# Designing an antibody against arsenate reductase

The target is arsenate reductase (glutaredoxin) from Bacteroidota: MITIYHNPRCSKSREAIKFLDEKKVPYKIVEYLKQTPDKNALKTLLNKLHCKPIDVVRKNEELFKTHFKNKNFTDEEWIDIIVQHPILLERPIVEKNYKALIARPTEKIVELL

The starting antibody Fv, numbered sequentially along each chain, is: VH: EVKLLESGGGLVKPGGSLKLSCTASGITLEFFETSWVRQIPEKRLEWVASINLDGKTNYPDSVAGRFTISRDNVRNILYLQMSSLRSEDTALYYCARGLTLNYWGQGTLVTVSS VL: DIVMTQAAFSNPVTLGTSASISCRSTKSLENENQGNQFYWYLQKPGQSPQLLIYQASNRYSGVPNRFSSSGSGTDFTLRISRVEAEDVGVYYCAQNLDGTYTFGGGTKLEIK

Computed backbone of the complex, before any changes:
């Protein structure tokens, strides 16, 4: 079962949904702003991504630029920051079993199929 | 390990003032919403102050103008300055971090009595 | 102010059976961007409150899956399957719509 971490206001996130629909792949949507991963859920997702927390932070967000840019945080601190400020989470993230990826570009989703 | 520890509670007369502190270890307060929540000795929980990462504060009408929340980001300490205290302010005062109030301290008791 | 209403006591339950605790708000707690701004907390005897559920249905890390929560808008229910002795305490619902918090009066879980 594929899970997509989705923001409907993001064009790339909508594009990923369309891609899955066109491929007729069953999937579950998590709107992560309304169903925000907690600390352990985010850690599990980062393990599947093979990423450090900073690698999934959206650095063009005004919140990031104002409060977090040019600061050194531990991975644990970044996880705390992302959980409490989920707008910072890069999207879309697509997860299947023990693997996940950031679907940028959208075609990366085929790596999970 | 995350730990929040409140201090500064005690006995004070009506009309008096008291300043509470919450020290944090294993967790940074600066980049998160932080709050004071009080518990009337038997059951009721009542939020009394919050401060966000931009320094914006918020209060319920019951304490507005009498209580001031502040945060020392360098020392990682949350404060609650209470003035014009009333008997109905008698409570156990918790600090909490996060919009979800997912971290709580153990509380410090404030008793307002003649 | 948004008033959160819950009964002071649950229906008494036998250990190992299910319990349900209801909470009602005077206003819809749905936020178009952040979902339902609704929470459940447990306060065990002699302890600080602890978060169980956030955004109406998400279990907080470390909360057993026998806890579940459903509802949206104004009506919310916490369900505990297979109640254990450690589940004894007072359950509080709360809201944080628009940057203010209000709590329900608490529901004490009673074991037969």
């Amino acid at each position: 079962m594929i899970t997509i971490y989705h923001n409907p206001r993001c064009s790339k996130s909508r594009e990923a949904i369309k891609f899955l629909d066109e491929k007729k792949v069953p999937y579950k949507i998590v709107e992560y702003l309304k169903q925000t991963p907690d600390k352990n859920a985010l850690k599990t997702l980062l393990n599947k991504l093979h990423c450090k927390p900073i690698d999934v932070v959206r650095k063009n967000e005004e919140l990031f630029k104002t409060h977090f840019k040019n600061k050194n945080f531990t991975d644990e601190e970044w996880i705390d920051i992302i959980v409490q400020h989920p707008i910072l989470l890069e999207r879309p993230i697509v997860e299947k079993n023990y693997k996940a990826l950031i679907a940028r570009p959208t075609e990366k989703i085929v790596e999970l199929l | 390990e995350v730990k929040l520890l409140e201090s500064g509670g005690g006995l004070v007369k009506p009309g008096g003032s008291l300043k509470l502190s919450c020290t944090a270890s294993g967790i940074t307060l600066e980049f998160f919403e932080t709050s004071w929540v009080r518990q009337i000795p038997e059951k009721r929980l009542e939020w009394v102050a919050s401060i966000n990462l931009d320094g914006k504060t918020n209060y319920p009408d019951s304490v507005a103008g009498r209580f001031t929340i502040s945060r020392d980001n360098v020392r990682n300490i949350l404060y609650l300055q209470m003035s014009s205290l009333r008997s109905e302010d008698t409570a156990l005062y918790y600090c909490a971090r996060g919009l979800t109030l997912n971290y709580w301290g153990q509380g410090t008791l404030v008793t307002v009595s003649s | 102010d948004i008033v959160m209403t819950q009964a002071a006591f649950s229906n008494p339950v036998t250990l190992g059976t299910s319990a349900s605790i209801s909470c009602r708000s005077t206003k819809s707690l749905e936020n178009e961007n952040q979902g339902n701004q609704f929470y459940w907390y447990l306060q065990k005897p002699g302890q600080s409150p602890q978060l169980l559920i956030y955004q109406a249905s998400n279990r907080y890390s470390g909360v057993p899956n026998r806890f579940s929560s459903s509802g949206s808008g104004t009506d919310f229910t916490l369900r505990i399957s297979r109640v254990e002795a450690e589940d004894v305490g007072v359950y509080y619902c709360a809201q944080n719509l628009d940057g203010t918090y209000t709590f329900g009066g608490g529901t004490k879980l009673e074991i037969k």

All structures and effects on binding here are computed predictions, not measurements.

## Round 1

What happens with heavy-chain p.Phe31Leu in CDR-H1 and light-chain p.Ser61Asn in CDR-L2?

Result: The variant is expected to be a weaker binder than the starting design. Phe31 packs against target His67, Phe68, Lys71 and Phe73, whereas leucine loses His67 and Lys71, suggesting that the broad ring fits better. Asn61 also gives up serine's side-chain hydrogen bond to target Asp38, so either substitution may contribute.

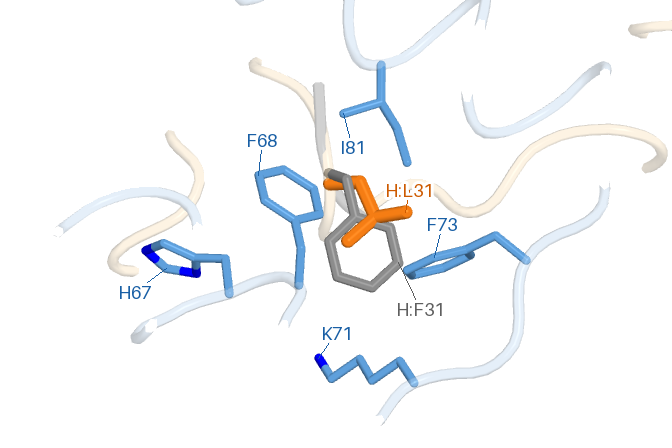
Heavy-chain p.Phe31Leu near target His67, Phe68, Lys71 and Phe73, with the old side chain gray, the new one orange and target residues blue. Dashes in these pictures mark polar contacts in a single prediction; the discussion ignores those that don't recur across predictions.

## Round 2

How do heavy-chain p.Asp54Ser in CDR-H2 and light-chain p.Asn58Asp in CDR-L2 fare?

Result: Predicted affinity decreases sharply. Asp54 hydrogen-bonds to target His67, while Asn58 only grazes target Gln35 and Thr36. Losing that bond could matter, but the variant cannot be placed reliably on the target, leaving the cause open.

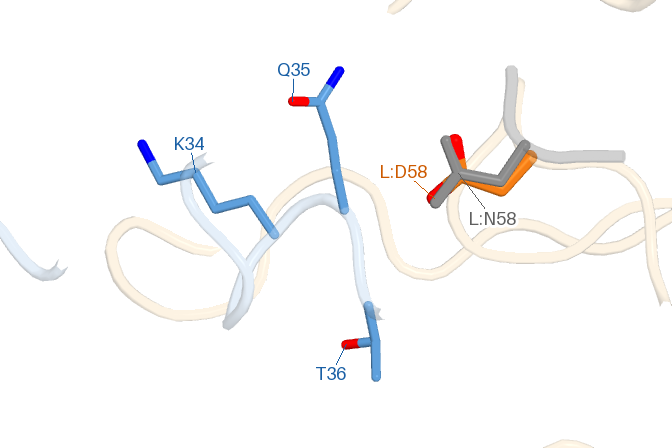
Light-chain p.Asn58Asp beside target Lys34, Gln35 and Thr36.

## Round 3

What does heavy-chain p.Leu53Ile do in CDR-H2?

Result: It scores above the starting design and becomes the current lead. Leucine rests against target His67 and His85; isoleucine keeps these and adds Leu63 and Phe68. Branching closer to the backbone probably suits the shape of this hydrophobic patch.

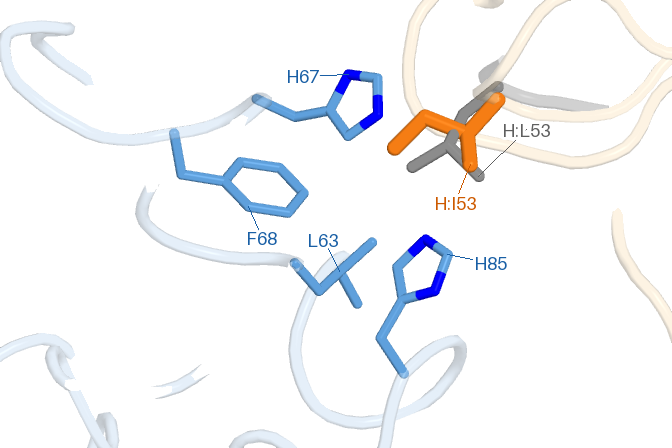
Heavy-chain p.Leu53Ile among target Leu63, His67, Phe68 and His85.

## Round 4

What follows from heavy-chain p.Ile53Asn with light-chain p.Gln55His in CDR-L2?

Result: A much weaker binder is expected, and no dependable binding arrangement emerges. The pair replaces Ile53's hydrophobic surface with a polar amide and removes the glutamine that hydrogen-bonds to target Leu33 and Thr36. Either loss could be responsible.

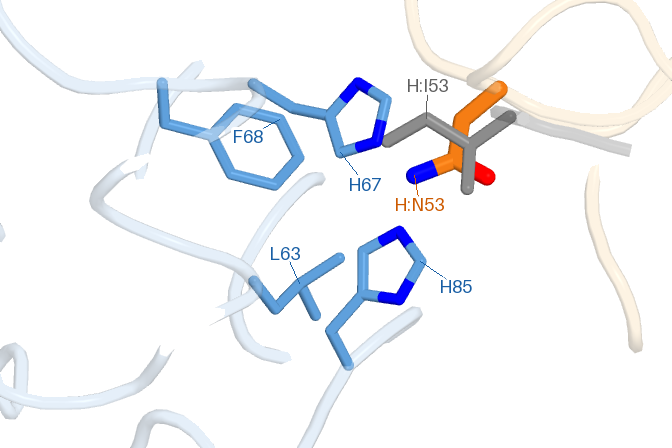
Heavy-chain p.Ile53Asn with target Leu63, His67, Phe68 and His85.

## Round 5

How does the heavy-chain pair p.Phe31Asn and p.Ile53Phe compare?

Result: It scores far below the current lead. Asn31 hydrogen-bonds to target Lys71 and still touches Phe73, but neither new residue packs against target Phe68. Heavy-chain Glu30 loses its salt bridge to target Lys71, and Asp54 its bond to His67. A ring at position 53 apparently cannot replace the combined packing of Phe31 and Ile53.

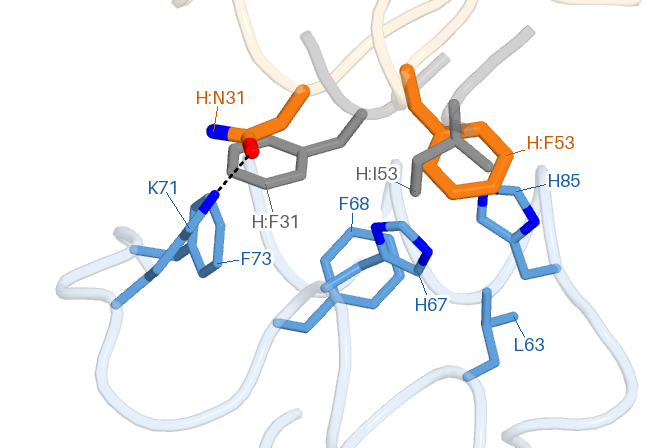
Heavy-chain p.Phe31Asn and p.Ile53Phe around target Leu63, His67, Phe68, Lys71, Phe73 and His85.

## Round 6

What about light-chain p.Gly35Asp in CDR-L1 and p.Tyr54Met in the framework?

Result: Predicted affinity decreases steeply, and the modelled complex is uncertain. Tyr54 packs against target Thr36 and Asp38 and hydrogen-bonds to their backbone, but methionine has neither ring nor hydroxyl. Gly35 hardly meets target Lys34, though replacing a flexible glycine might distort its loop.

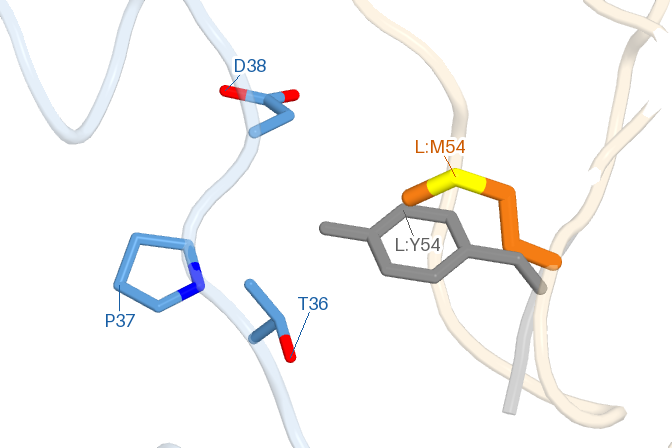
Light-chain p.Tyr54Met next to target Thr36, Pro37 and Asp38.

## Round 7

Where do light-chain p.Tyr54Phe and p.Tyr60Gly, the latter in CDR-L2, leave the design?

Result: The variant scores below the current lead. Phe54 preserves the packing but loses the hydrogen bonds to the target backbone, suggesting that the hydroxyl matters. Position 60 only skims target Asp38 before and after, yet glycine could act indirectly: neighboring Ser61 loses its side-chain bond to that residue.

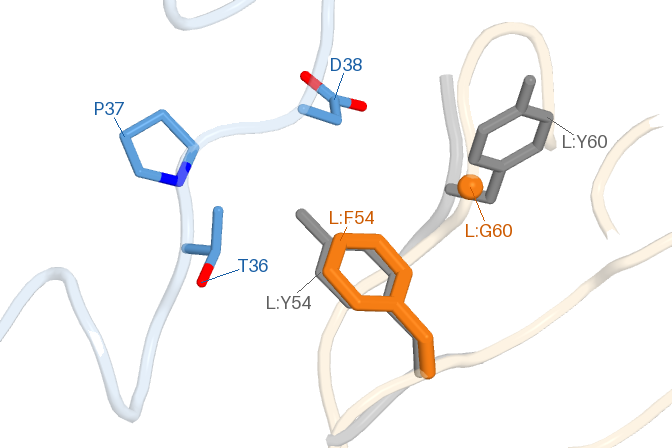
Light-chain p.Tyr54Phe and p.Tyr60Gly near target Thr36, Pro37 and Asp38.

## Round 8

What is the effect of light-chain p.Gln55Arg and p.Arg59Lys in CDR-L2?

Result: This pair is expected to bind much more weakly. Arg55 keeps a hydrogen bond to target Thr36 but loses glutamine's bonds to the backbone of Leu33 and Thr36, perhaps because it is too long. Position 59 stays marginal to target Asp38, although its contribution cannot be separated.

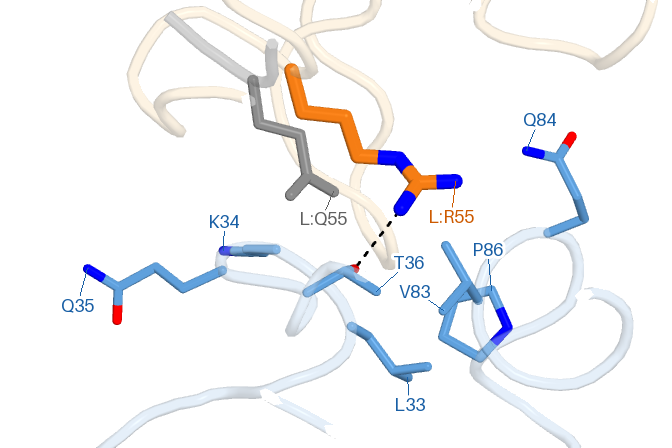
Light-chain p.Gln55Arg with nearby target residues including Leu33, Lys34, Gln35 and Thr36.

## Round 9

What does light-chain p.Asn33Asp do in CDR-L1?

Result: Predicted affinity is essentially unchanged, and the substitution is not kept. A hydrogen bond to target Arg9 becomes a salt bridge. The cost of stripping water from the charges may offset their attraction.

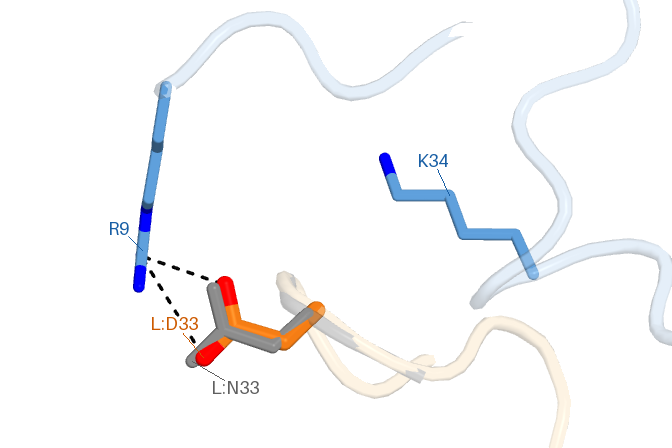
Light-chain p.Asn33Asp beside target Arg9 and Lys34.

## Round 10

How do light-chain p.Gln34Tyr in CDR-L1 and p.Asn58Gln perform?

Result: The design is expected to be a stronger binder, and both substitutions enter the current lead. The old residues only brush the target, whereas Tyr34 packs against target Leu33 and the longer Gln58 against target Gln35. Extra buried surface probably helps, though the credit cannot be divided.

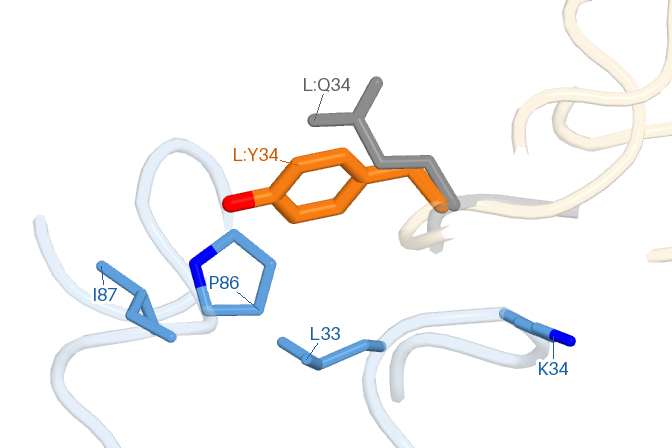
Light-chain p.Gln34Tyr near target Leu33, Lys34, Pro86 and Ile87.

## Round 11

What comes of heavy-chain p.Leu99Lys in CDR-H3 with light-chain p.Asn33Glu?

Result: Predicted affinity increases, and both are carried forward. Lys99 retains leucine's backbone hydrogen bond to target Gln84, and neighboring Thr100 gains a bond to it. Glu33 forms a salt bridge with target Arg9 and also packs against target Leu33. Since aspartate's bridge brought no gain, glutamate's extra reach or the heavy-chain substitution may explain this one.

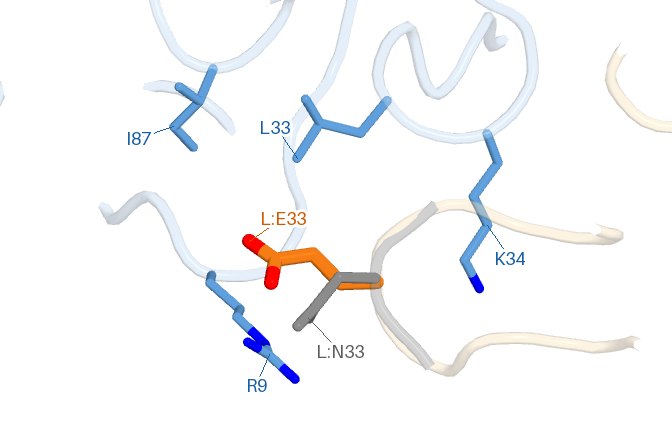
Light-chain p.Asn33Glu with target Arg9, Leu33, Lys34 and Ile87.

## Round 12

What about light-chain p.Asn31Ser in CDR-L1?

Result: It scores about level with the current lead, which stands. Both side chains make only glancing contact with target Lys34, so there is probably little to gain or lose.

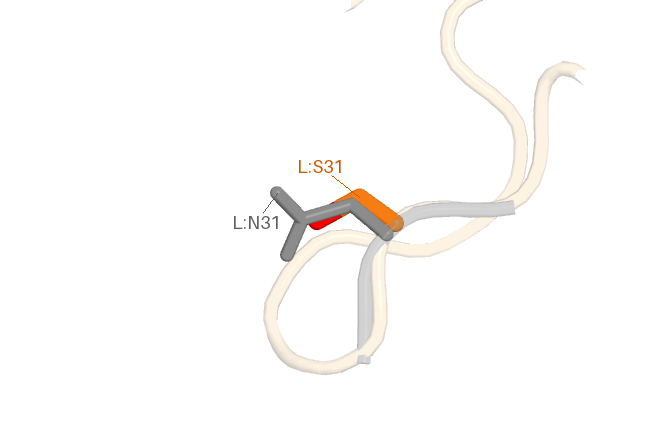
Light-chain p.Asn31Ser, with no target residue close enough to be drawn.

## Round 13

How do heavy-chain p.Phe31Asn and p.Ile53Phe fare in the updated lead?

Result: Predicted affinity again decreases greatly. As in Round 5, both positions lose target Phe68, and heavy-chain Asp54 loses its bond to target His67. Light-chain Glu33's salt bridge to target Arg9 also disappears. The intervening gains evidently do not compensate for disturbing this patch.

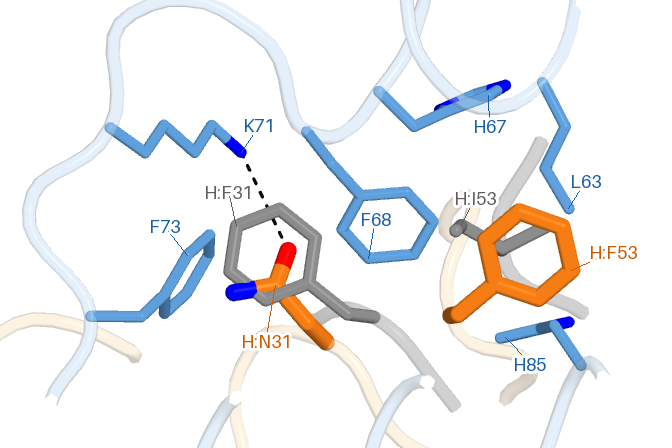
Heavy-chain p.Phe31Asn and p.Ile53Phe with target Leu63, His67, Phe68, Lys71, Phe73 and His85.

## Round 14

What happens with heavy-chain p.Asp54Arg and light-chain p.Tyr34Ala?

Result: The variant scores well below the current lead, a large drop. Arg54 loses aspartate's hydrogen bond to target His67, and alanine appears too small to pack against target Leu33. Heavy-chain Phe31 also loses contact with His67. Both substitutions plausibly contribute.

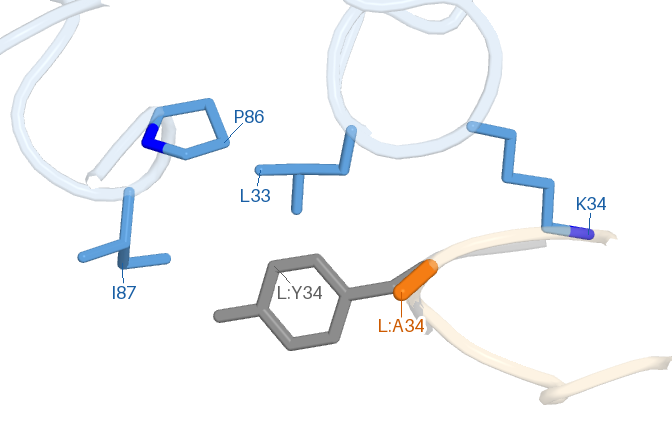
Light-chain p.Tyr34Ala near target Leu33, Lys34, Pro86 and Ile87.

## Round 15

What does light-chain p.Glu32Leu do in CDR-L1?

Result: Predicted affinity holds steady, and Glu32 stays. This position hydrogen-bonds to target Lys34 through its backbone, which leucine does equally, probably explaining the tolerance.

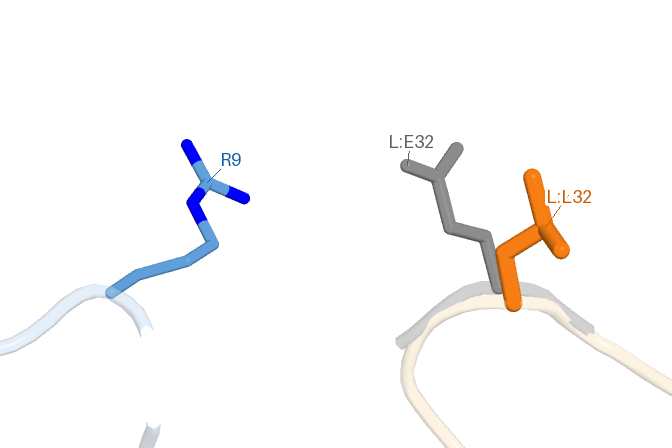
Light-chain p.Glu32Leu beside target Arg9.

## Round 16

How does heavy-chain p.Glu30Asp in CDR-H1 compare?

Result: It scores about the same as the current lead and is not adopted. The shorter acid loses the salt bridge to target Lys71, while heavy-chain Ile27 gains packing against target Phe73, Glu77 and Ile81. Either these changes balance or the bridge contributes little.

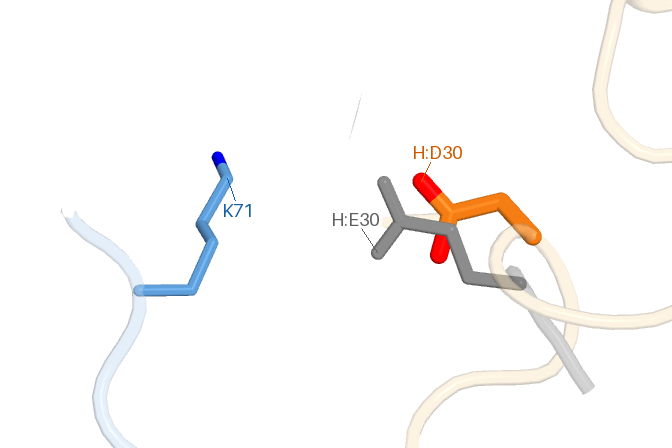
Heavy-chain p.Glu30Asp next to target Lys71.

## Round 17

What follows from heavy-chain p.Phe31Asp with light-chain p.Tyr34Leu?

Result: A weaker binder is expected. Asp31 gains a salt bridge to target Lys71 and a hydrogen bond to His67 while still touching Phe68 and Phe73. However, heavy-chain Ile53 loses target Phe68, and light-chain Leu34 scarcely reaches target Leu33. The new polar bonds seem not to repay the loss of both aromatic rings.

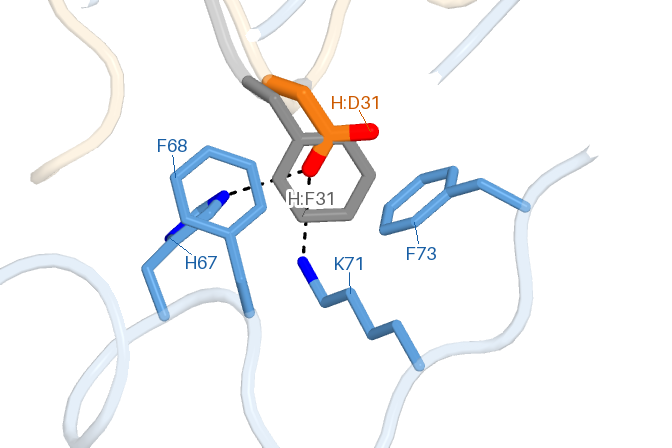
Heavy-chain p.Phe31Asp among target His67, Phe68, Lys71 and Phe73.

## What the target wants from a binder

The best design comes from Round 11 and scores far above the start, with a confidently predicted interface. It carries heavy-chain p.Leu53Ile and p.Leu99Lys and light-chain p.Asn33Glu, p.Gln34Tyr and p.Asn58Gln.

Its sequence is: VH: EVKLLESGGGLVKPGGSLKLSCTASGITLEFFETSWVRQIPEKRLEWVASINIDGKTNYPDSVAGRFTISRDNVRNILYLQMSSLRSEDTALYYCARGKTLNYWGQGTLVTVSS VL: DIVMTQAAFSNPVTLGTSASISCRSTKSLENEEYGNQFYWYLQKPGQSPQLLIYQASQRYSGVPNRFSSSGSGTDFTLRISRVEAEDVGVYYCAQNLDGTYTFGGGTKLEIK

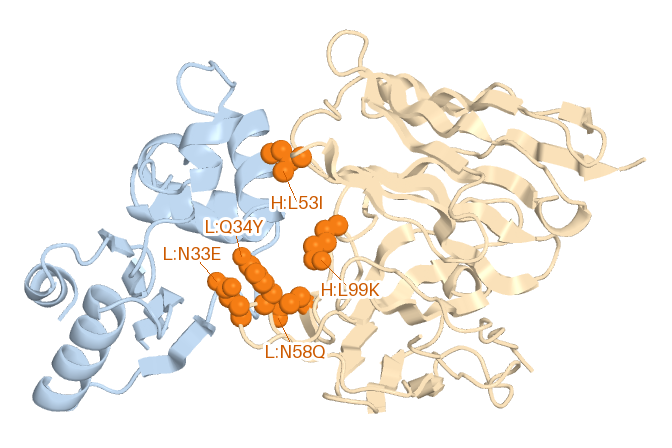
The final complex, with the target pale blue, the binder pale orange and side chains that differ from the start as orange spheres.

On the heavy chain, the predictions favor aromatic Phe31 and branched Ile53 against the target patch around His67 and Phe68, with Asp54 hydrogen-bonding to His67. Phe32 packs against target Asp80, Ile81 and Gln84, and Arg97 pairs with Asp80, though neither is varied here. Lys99 and Thr100 hydrogen-bond to target Gln84.

On the light chain, they favor Tyr54 and Gln55 for hydrogen bonds to the target backbone between Leu33 and Asp38, with small, polar Ser61 bonding to Asp38. Side chains with enough reach seem to suit the periphery: Glu33 at target Arg9, Tyr34 at Leu33 and Gln58 at Gln35. Heavy-chain position 30 and light-chain positions 31 and 32 tolerate the replacements tried.

The predictions argue against trading aromatic packing for polar contacts, disturbing the bonds to the target backbone, or counting on a salt bridge alone. Most of these preferences rest on paired substitutions, and only isoleucine at heavy-chain position 53 shows a predicted gain in isolation.